User: An arginine on a helix of ribosomal protein bL17, amid lysines and hydrophobic patches, is the landmark of this site. Here are that target and a three-helix minibinder.

Target: MAYRKLGVDNKHRKSMLSNLTREILMKEEIKTTEARAKEARKFVDKMITYGKRGDLTSRRKALAFLRNDKEVVNKIFNDLAKRYETRNGGYTRIVKLQERIGDNTLIVSISLV

Starting binder: PTIEEKIDYLEFAVEQAAEAIKQKGDTPEIRAEAVAFLTEAVELALTGSEEEAYEAFFEEEEQ

Folding the sequences together gives this model.
Amino acid sequence: MAYRKLGVDNKHRKSMLSNLTREILMKEEIKTTEARAKEARKFVDKMITYGKRGDLTSRRKALAFLRNDKEVVNKIFNDLAKRYETRNGGYTRIVKLQERIGDNTLIVSISLV
Amino acid sequence: PTIEEKIDYLEFAVEQAAEAIKQKGDTPEIRAEAVAFLTEAVELALTGSEEEAYEAFFEEEEQ
Repeated sequence: MAYRKLGVDNKHRKSMLSNLTREILMKEEIKTTEARAKEARKFVDKMITYGKRGDLTSRRKALAFLRNDKEVVNKIFNDLAKRYETRNGGYTRIVKLQERIGDNTLIVSISLV
Repeated sequence: PTIEEKIDYLEFAVEQAAEAIKQKGDTPEIRAEAVAFLTEAVELALTGSEEEAYEAFFEEEEQ
């Protein structure tokens, strides 16, 4: 029972991370919980690093994580790679906004620098 | 995925390989990488194993 719930939660977490990463890369600024933003930051940085490398291994990994989303993959390798060519890491900024009413979960803005 | 979606994916994979060759040069090493990349793309399209590639990404990159 506990493992089945954890397995479903992990599956939802992976799906959420992929979806959230796509949103951050496409919209370049979104609002979400601090926990989600901190987790997604790692994948956003990884995707931009893949774009900067530009090799076929990186393209394959990006396609796998982004579930073959052509628009996002093209943006990574054709736009973001050039935009961040001289920056080495730290491609996102997280700004604290407010605590959500009811459970006091911290809401933040995560954006591309 | 529909047959149209499989065709669309393969076309995109070819485009990605062509772009990499344009950016990195047309060398024996890049040609070998492109063949491997496209072979995997055909296998994924034929088997419908997009979900397996997605899960394998997490196992490899989250370690």

How do they meet?

Expert: All structures and binding effects here are computed, with no experimental measurement behind them. The binder's first two helices lie around that arginine, target Arg59, and nearby Leu56 and Leu63. Its third helix covers target Phe43 and Phe65. Each design changes the binder and is compared with the reference, the best so far, initially the starting sequence.

User: What do p.Gln16Arg and p.Phe58Arg do?

Expert: They are predicted to be very harmful. Binder Gln16 hydrogen-bonds to target Arg59 and Asn74, while binder Phe58 rests on target Lys14, Phe43 and Phe65. The variant has no reliable placement, so its contacts are unknown, but arginines plausibly suit this positive surface poorly.

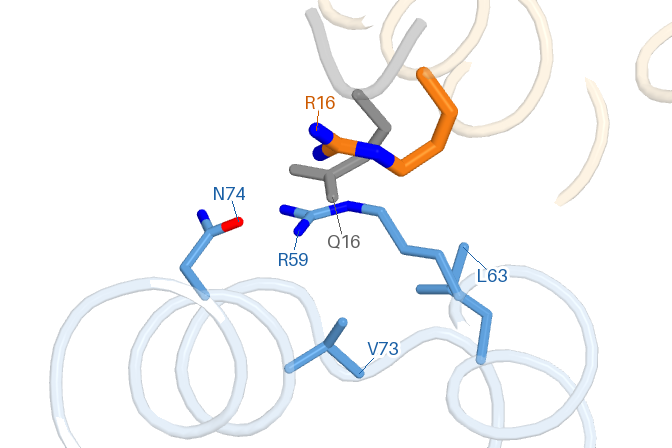
Binder p.Gln16Arg near target Arg59 and Asn74, with the old side chain gray, the new one orange and target residues blue. Only one of the repeated predictions is pictured each time, with dashes for its possible hydrogen bonds; the description keeps to bonds found in a majority of the models.

User: What about p.Ala34Gly with p.Phe57Trp?

Expert: This pair is predicted to be harmless, with no gain. Binder position 34 grazes target Leu56 either way. Trp57 keeps the phenylalanine's contacts with target Phe43, Met47, Tyr50, Lys61 and Phe65, reaches Lys46 and Ala64, and hydrogen-bonds to Tyr50 and the Lys61 backbone. A larger ring apparently fits, but the reference stays.

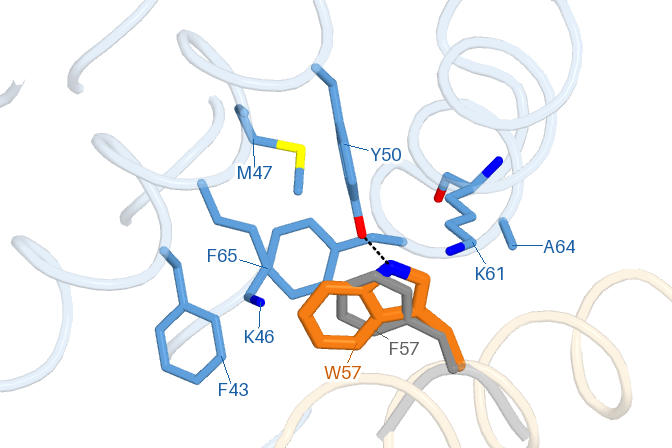
Binder p.Phe57Trp among target Phe43, Met47, Tyr50, Lys61 and Phe65.

User: And p.Phe37Trp with p.Phe58His?

Expert: The calculation disfavors them. Phe37, on the binder's second helix, lies against target Leu56, Arg59, Arg60 and Leu63, and the variant cannot be placed with confidence. Tryptophan may crowd that spot, or histidine may be too polar for the target phenylalanines.

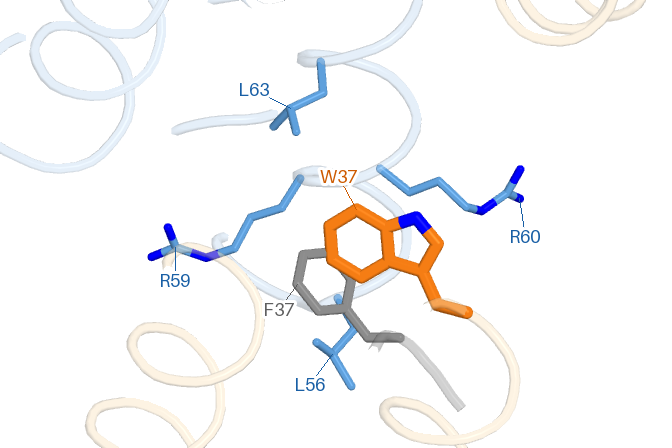
Binder p.Phe37Trp beside target Leu56, Arg59, Arg60 and Leu63.

User: How do p.Gln23Trp and p.Phe58Tyr fare?

Expert: They are expected to reduce affinity, and the binding arrangement is uncertain. Tryptophan replaces a glutamine that hydrogen-bonds to target Arg59, while tyrosine brings a hydroxyl to a largely hydrophobic patch. Either could be responsible.

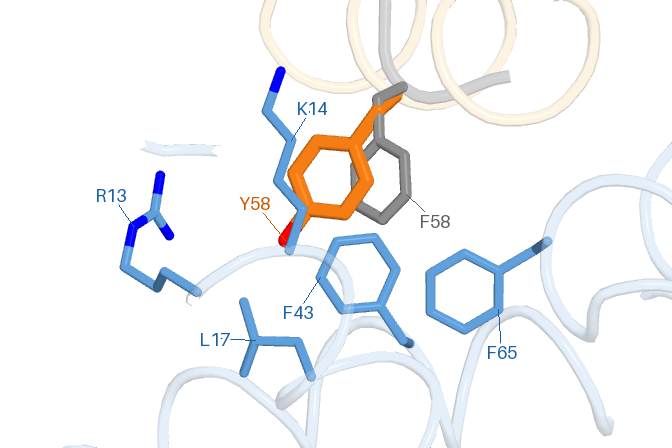
Binder p.Phe58Tyr near target Lys14, Phe43 and Phe65.

User: Suppose we combine p.Gln16Tyr and p.Phe57Met?

Expert: A large predicted loss follows. No dependable pose emerges, but the design gives up both the amide that bonds to target Arg59 and Asn74 and the ring beside target Tyr50. Flexible methionine may fill that hollow less well.

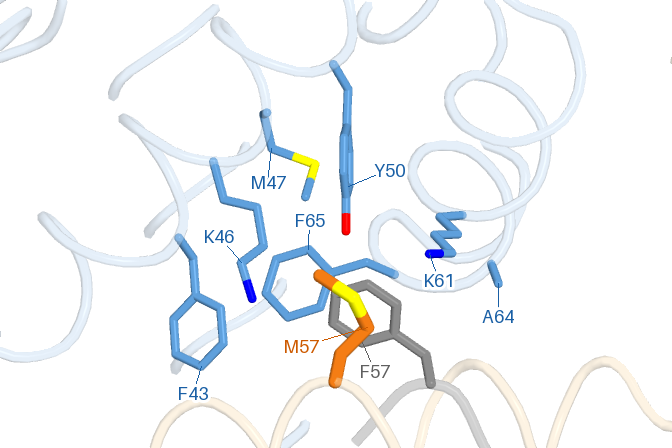
Binder p.Phe57Met among target Phe43, Met47, Tyr50 and Phe65.

User: What happens with p.Gln23Phe and p.Ala34Asn?

Expert: They are predicted to diminish binding sharply. Phenylalanine cannot reproduce the glutamine's hydrogen bond to target Arg59, and asparagine, near target Leu56, is a poorer helix former than alanine. These are inferences, since the variant's position is unresolved.

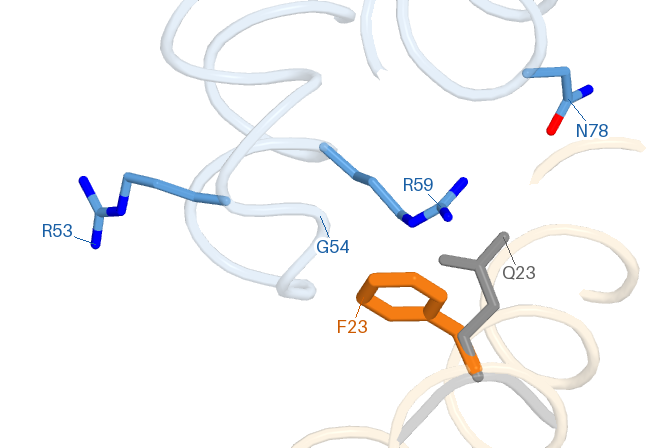
Binder p.Gln23Phe near target Arg53 and Arg59, with the variant laid onto the earlier design's pose.

User: And p.Glu50Arg with p.Glu61Asp, on the third helix?

Expert: The calculation is indifferent, so the reference stands. Binder position 50 trades contact with target Arg67 for a faint touch on Asn68. The shorter Asp61 loses the glutamate's salt bridges to target Lys46 and Lys61 and its hydrogen bond to Tyr50. These links seem dispensable in this pairing.

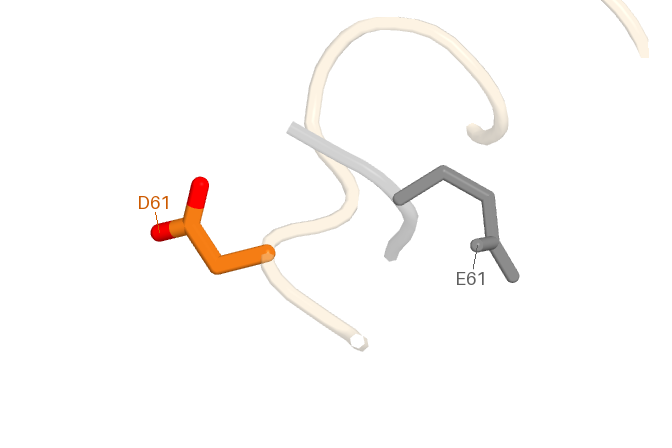
Binder p.Glu61Asp, with the old binder laid onto the new pose and no target residue close enough to draw.

User: What do p.Asp8Glu and p.Ala18Glu bring?

Expert: They are predicted to be harmless but no better, and are not kept. Binder Asp8 forms a salt bridge with target Lys70, which Glu8 only brushes. Binder position 18 makes no lasting contact as either residue.

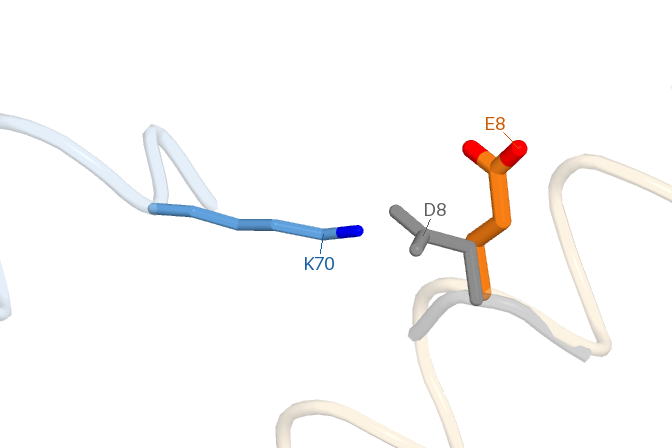
Binder p.Asp8Glu beside target Lys70.

User: How about p.Glu19Gln with p.Tyr54Phe?

Expert: This design is predicted to boost binding greatly and becomes the reference. Binder Glu19 simply leans on target Arg59, whereas Gln19 hydrogen-bonds to it. Phe54 keeps the tyrosine's packing against target Lys14, Ser18, Phe65 and Arg67, without its hydrogen bonds to the Lys14 and Ser15 backbone. Those bonds may not repay the cost of taking a hydroxyl out of water, though either change could drive the gain.

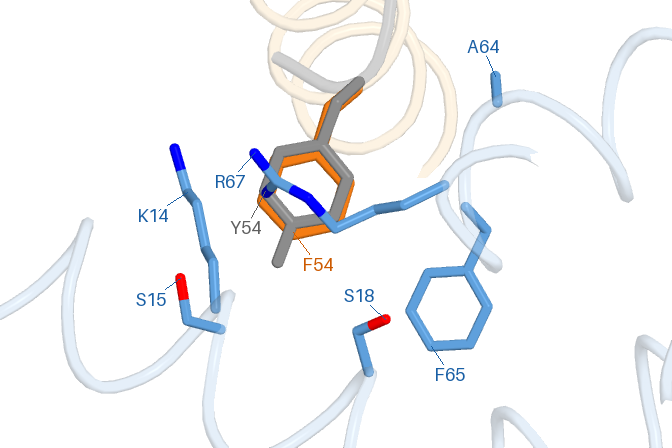
Binder p.Tyr54Phe among target Lys14, Ser15, Ser18, Phe65 and Arg67.

User: What of p.Ala20Gly and p.Glu55Arg?

Expert: Predicted binding is essentially unchanged, and neither is carried forward. Binder Ala20 sits against target Leu56 and Arg59, which glycine merely skims. Arg55 loses the glutamate's salt bridge to target Lys14. The contacts don't explain why this costs so little.

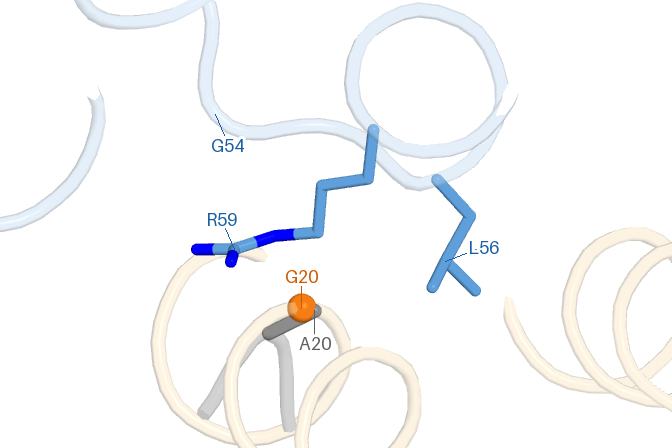
Binder p.Ala20Gly near target Gly54, Leu56 and Arg59.

User: And p.Glu15Gln with p.Phe54Tyr?

Expert: The result is a predicted loss. Binder position 15 has no stable target contact before or after. Tyr54 regains its bonds to the target backbone, while binder Glu61 loses its bond to target Tyr50. This supports a preference for phenylalanine at 54, although the change at 15 could contribute.

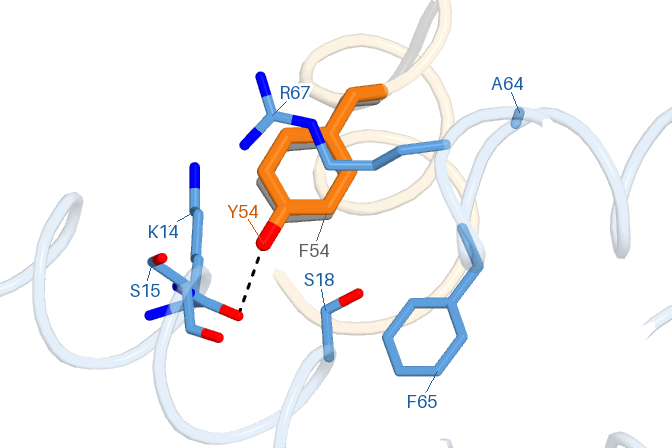
Binder p.Phe54Tyr among target Lys14, Ser15, Ser18, Phe65 and Arg67.

User: What comes of p.Leu44Ile and p.Ala45Val?

Expert: They are expected to enhance affinity, giving a new reference. Neither position, on the binder's second helix, holds a contact with the target before or after, so the interface offers no explanation. The branched side chains might adjust the binder's own packing.

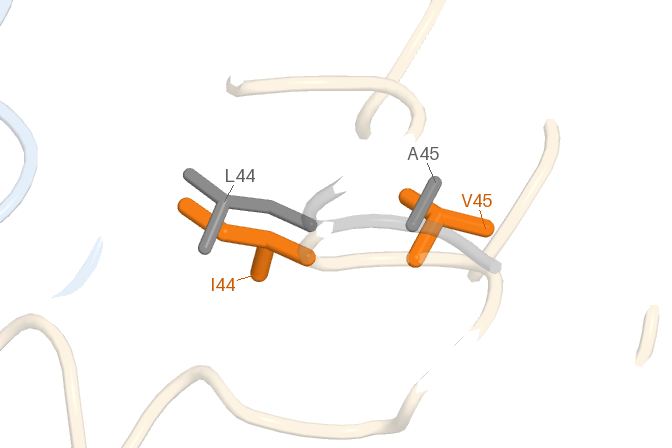
Binder p.Leu44Ile and p.Ala45Val, with no target residue close enough to draw.

User: How does p.Gln19Trp with p.Phe37Tyr compare?

Expert: It is strongly disfavored by the calculation. Trp19 loses the hydrogen bond to target Arg59, as does binder Gln23. Tyr37 still meets target Leu56, Arg59 and Arg60, but no longer Leu63, and binder Glu33 ends up near the like-charged target Asp55. Both polar and hydrophobic contacts seem disturbed.

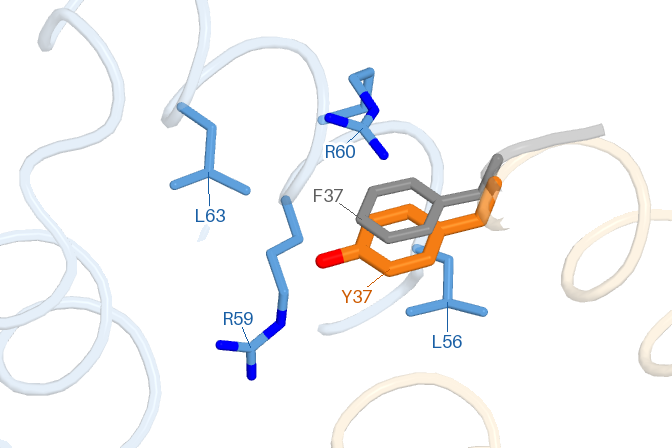
Binder p.Phe37Tyr beside target Leu56, Arg59, Arg60 and Leu63.

User: And p.Phe12Glu with p.Glu62Gln?

Expert: A steep loss is predicted. Binder Phe12 nestles against target Leu63, Lys70, Val73 and Asn74, whereas Glu12 offers only a hydrogen bond to Asn74. Binder Gln19 and Gln23 also let go of target Arg59. Position 62 has no persistent contact in either design, so losing the ring is the likelier cause.

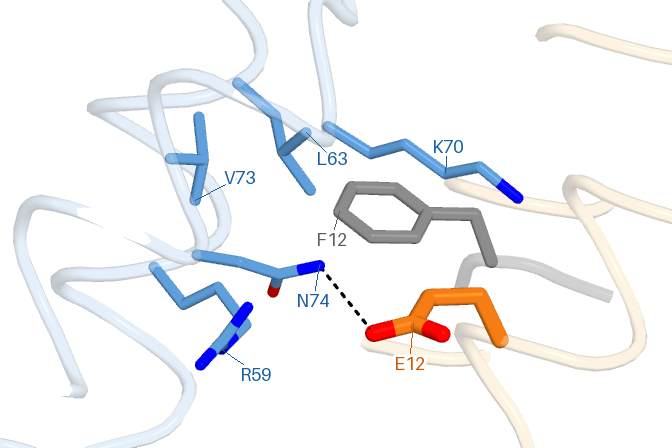
Binder p.Phe12Glu near target Leu63, Lys70, Val73 and Asn74.

User: What about p.Ile30Gln and p.Ala41Gln?

Expert: They are predicted to be helpful, and the reference takes both. Binder position 30 gives up a marginal contact with target Leu56, while Gln41 newly comes just within reach of target Arg60 and Leu63. Binder Tyr9 gains a hydrogen bond to target Asn68. Such small shifts leave the cause unclear.

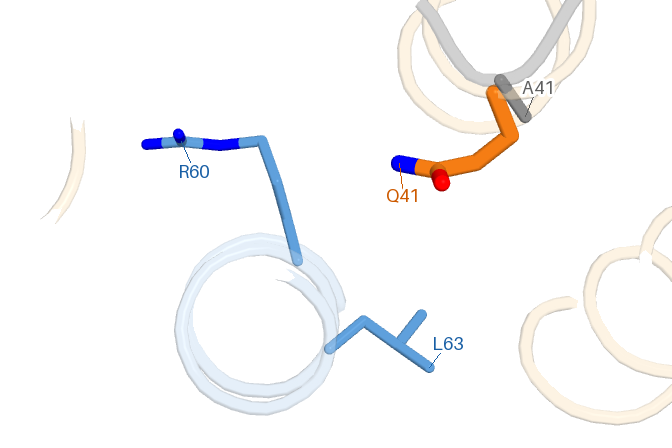
Binder p.Ala41Gln near target Arg60 and Leu63.

User: What do p.Ala53Gly and p.Phe54Leu do?

Expert: They are predicted to diminish binding. Binder position 53 stays in light contact with target Ala64, and Leu54 meets the same target residues as the ring, while binder Asp8 loses its salt bridge to target Lys70. Leucine may fill the space less well, or glycine may loosen the helix.

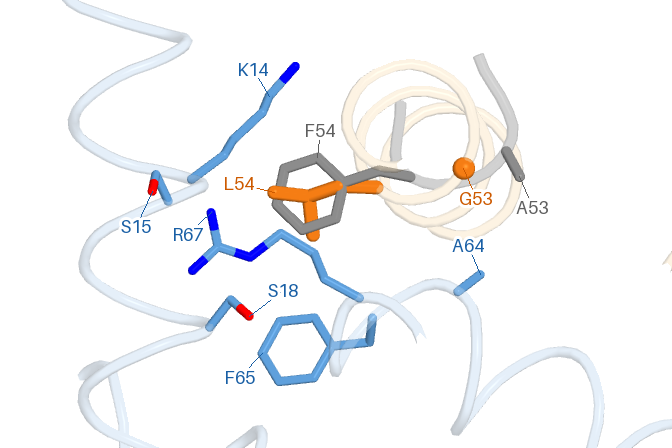
Binder p.Phe54Leu and p.Ala53Gly near target Lys14, Ala64, Phe65 and Arg67.

User: Which design is best overall?

Expert: The one carrying p.Glu19Gln, p.Ile30Gln, p.Ala41Gln, p.Leu44Ile, p.Ala45Val and p.Tyr54Phe. Its interface is confidently modelled, with a large predicted gain over the start.

Final binder: PTIEEKIDYLEFAVEQAAQAIKQKGDTPEQRAEAVAFLTEQVEIVLTGSEEEAFEAFFEEEEQ

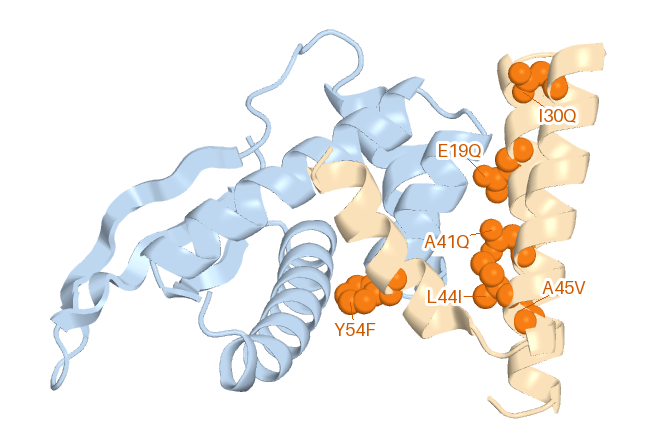
The whole final complex, with the target pale blue, the binder pale orange and side chains that differ from the start as orange spheres.

User: So what does this target want from a binder?

Expert: The predictions favor aromatic rings on its hydrophobic patches: binder Phe12 and Phe37 around target Leu63, and Phe54, Phe57 and Phe58 around target Phe65, with tryptophan tolerated at 57. They also favor neutral hydrogen-bonding amides at binder positions 16, 19 and 23, facing target Arg59. Salt bridges from binder positions 8, 55 and 61 appear more negotiable.

They disfavor designs that replace those glutamines with aromatics or arginine, put charge at 12 or 58, or swap the phenylalanines at 37, 54 and 58, even for tyrosine. Since every change came with a partner, these preferences remain inferences.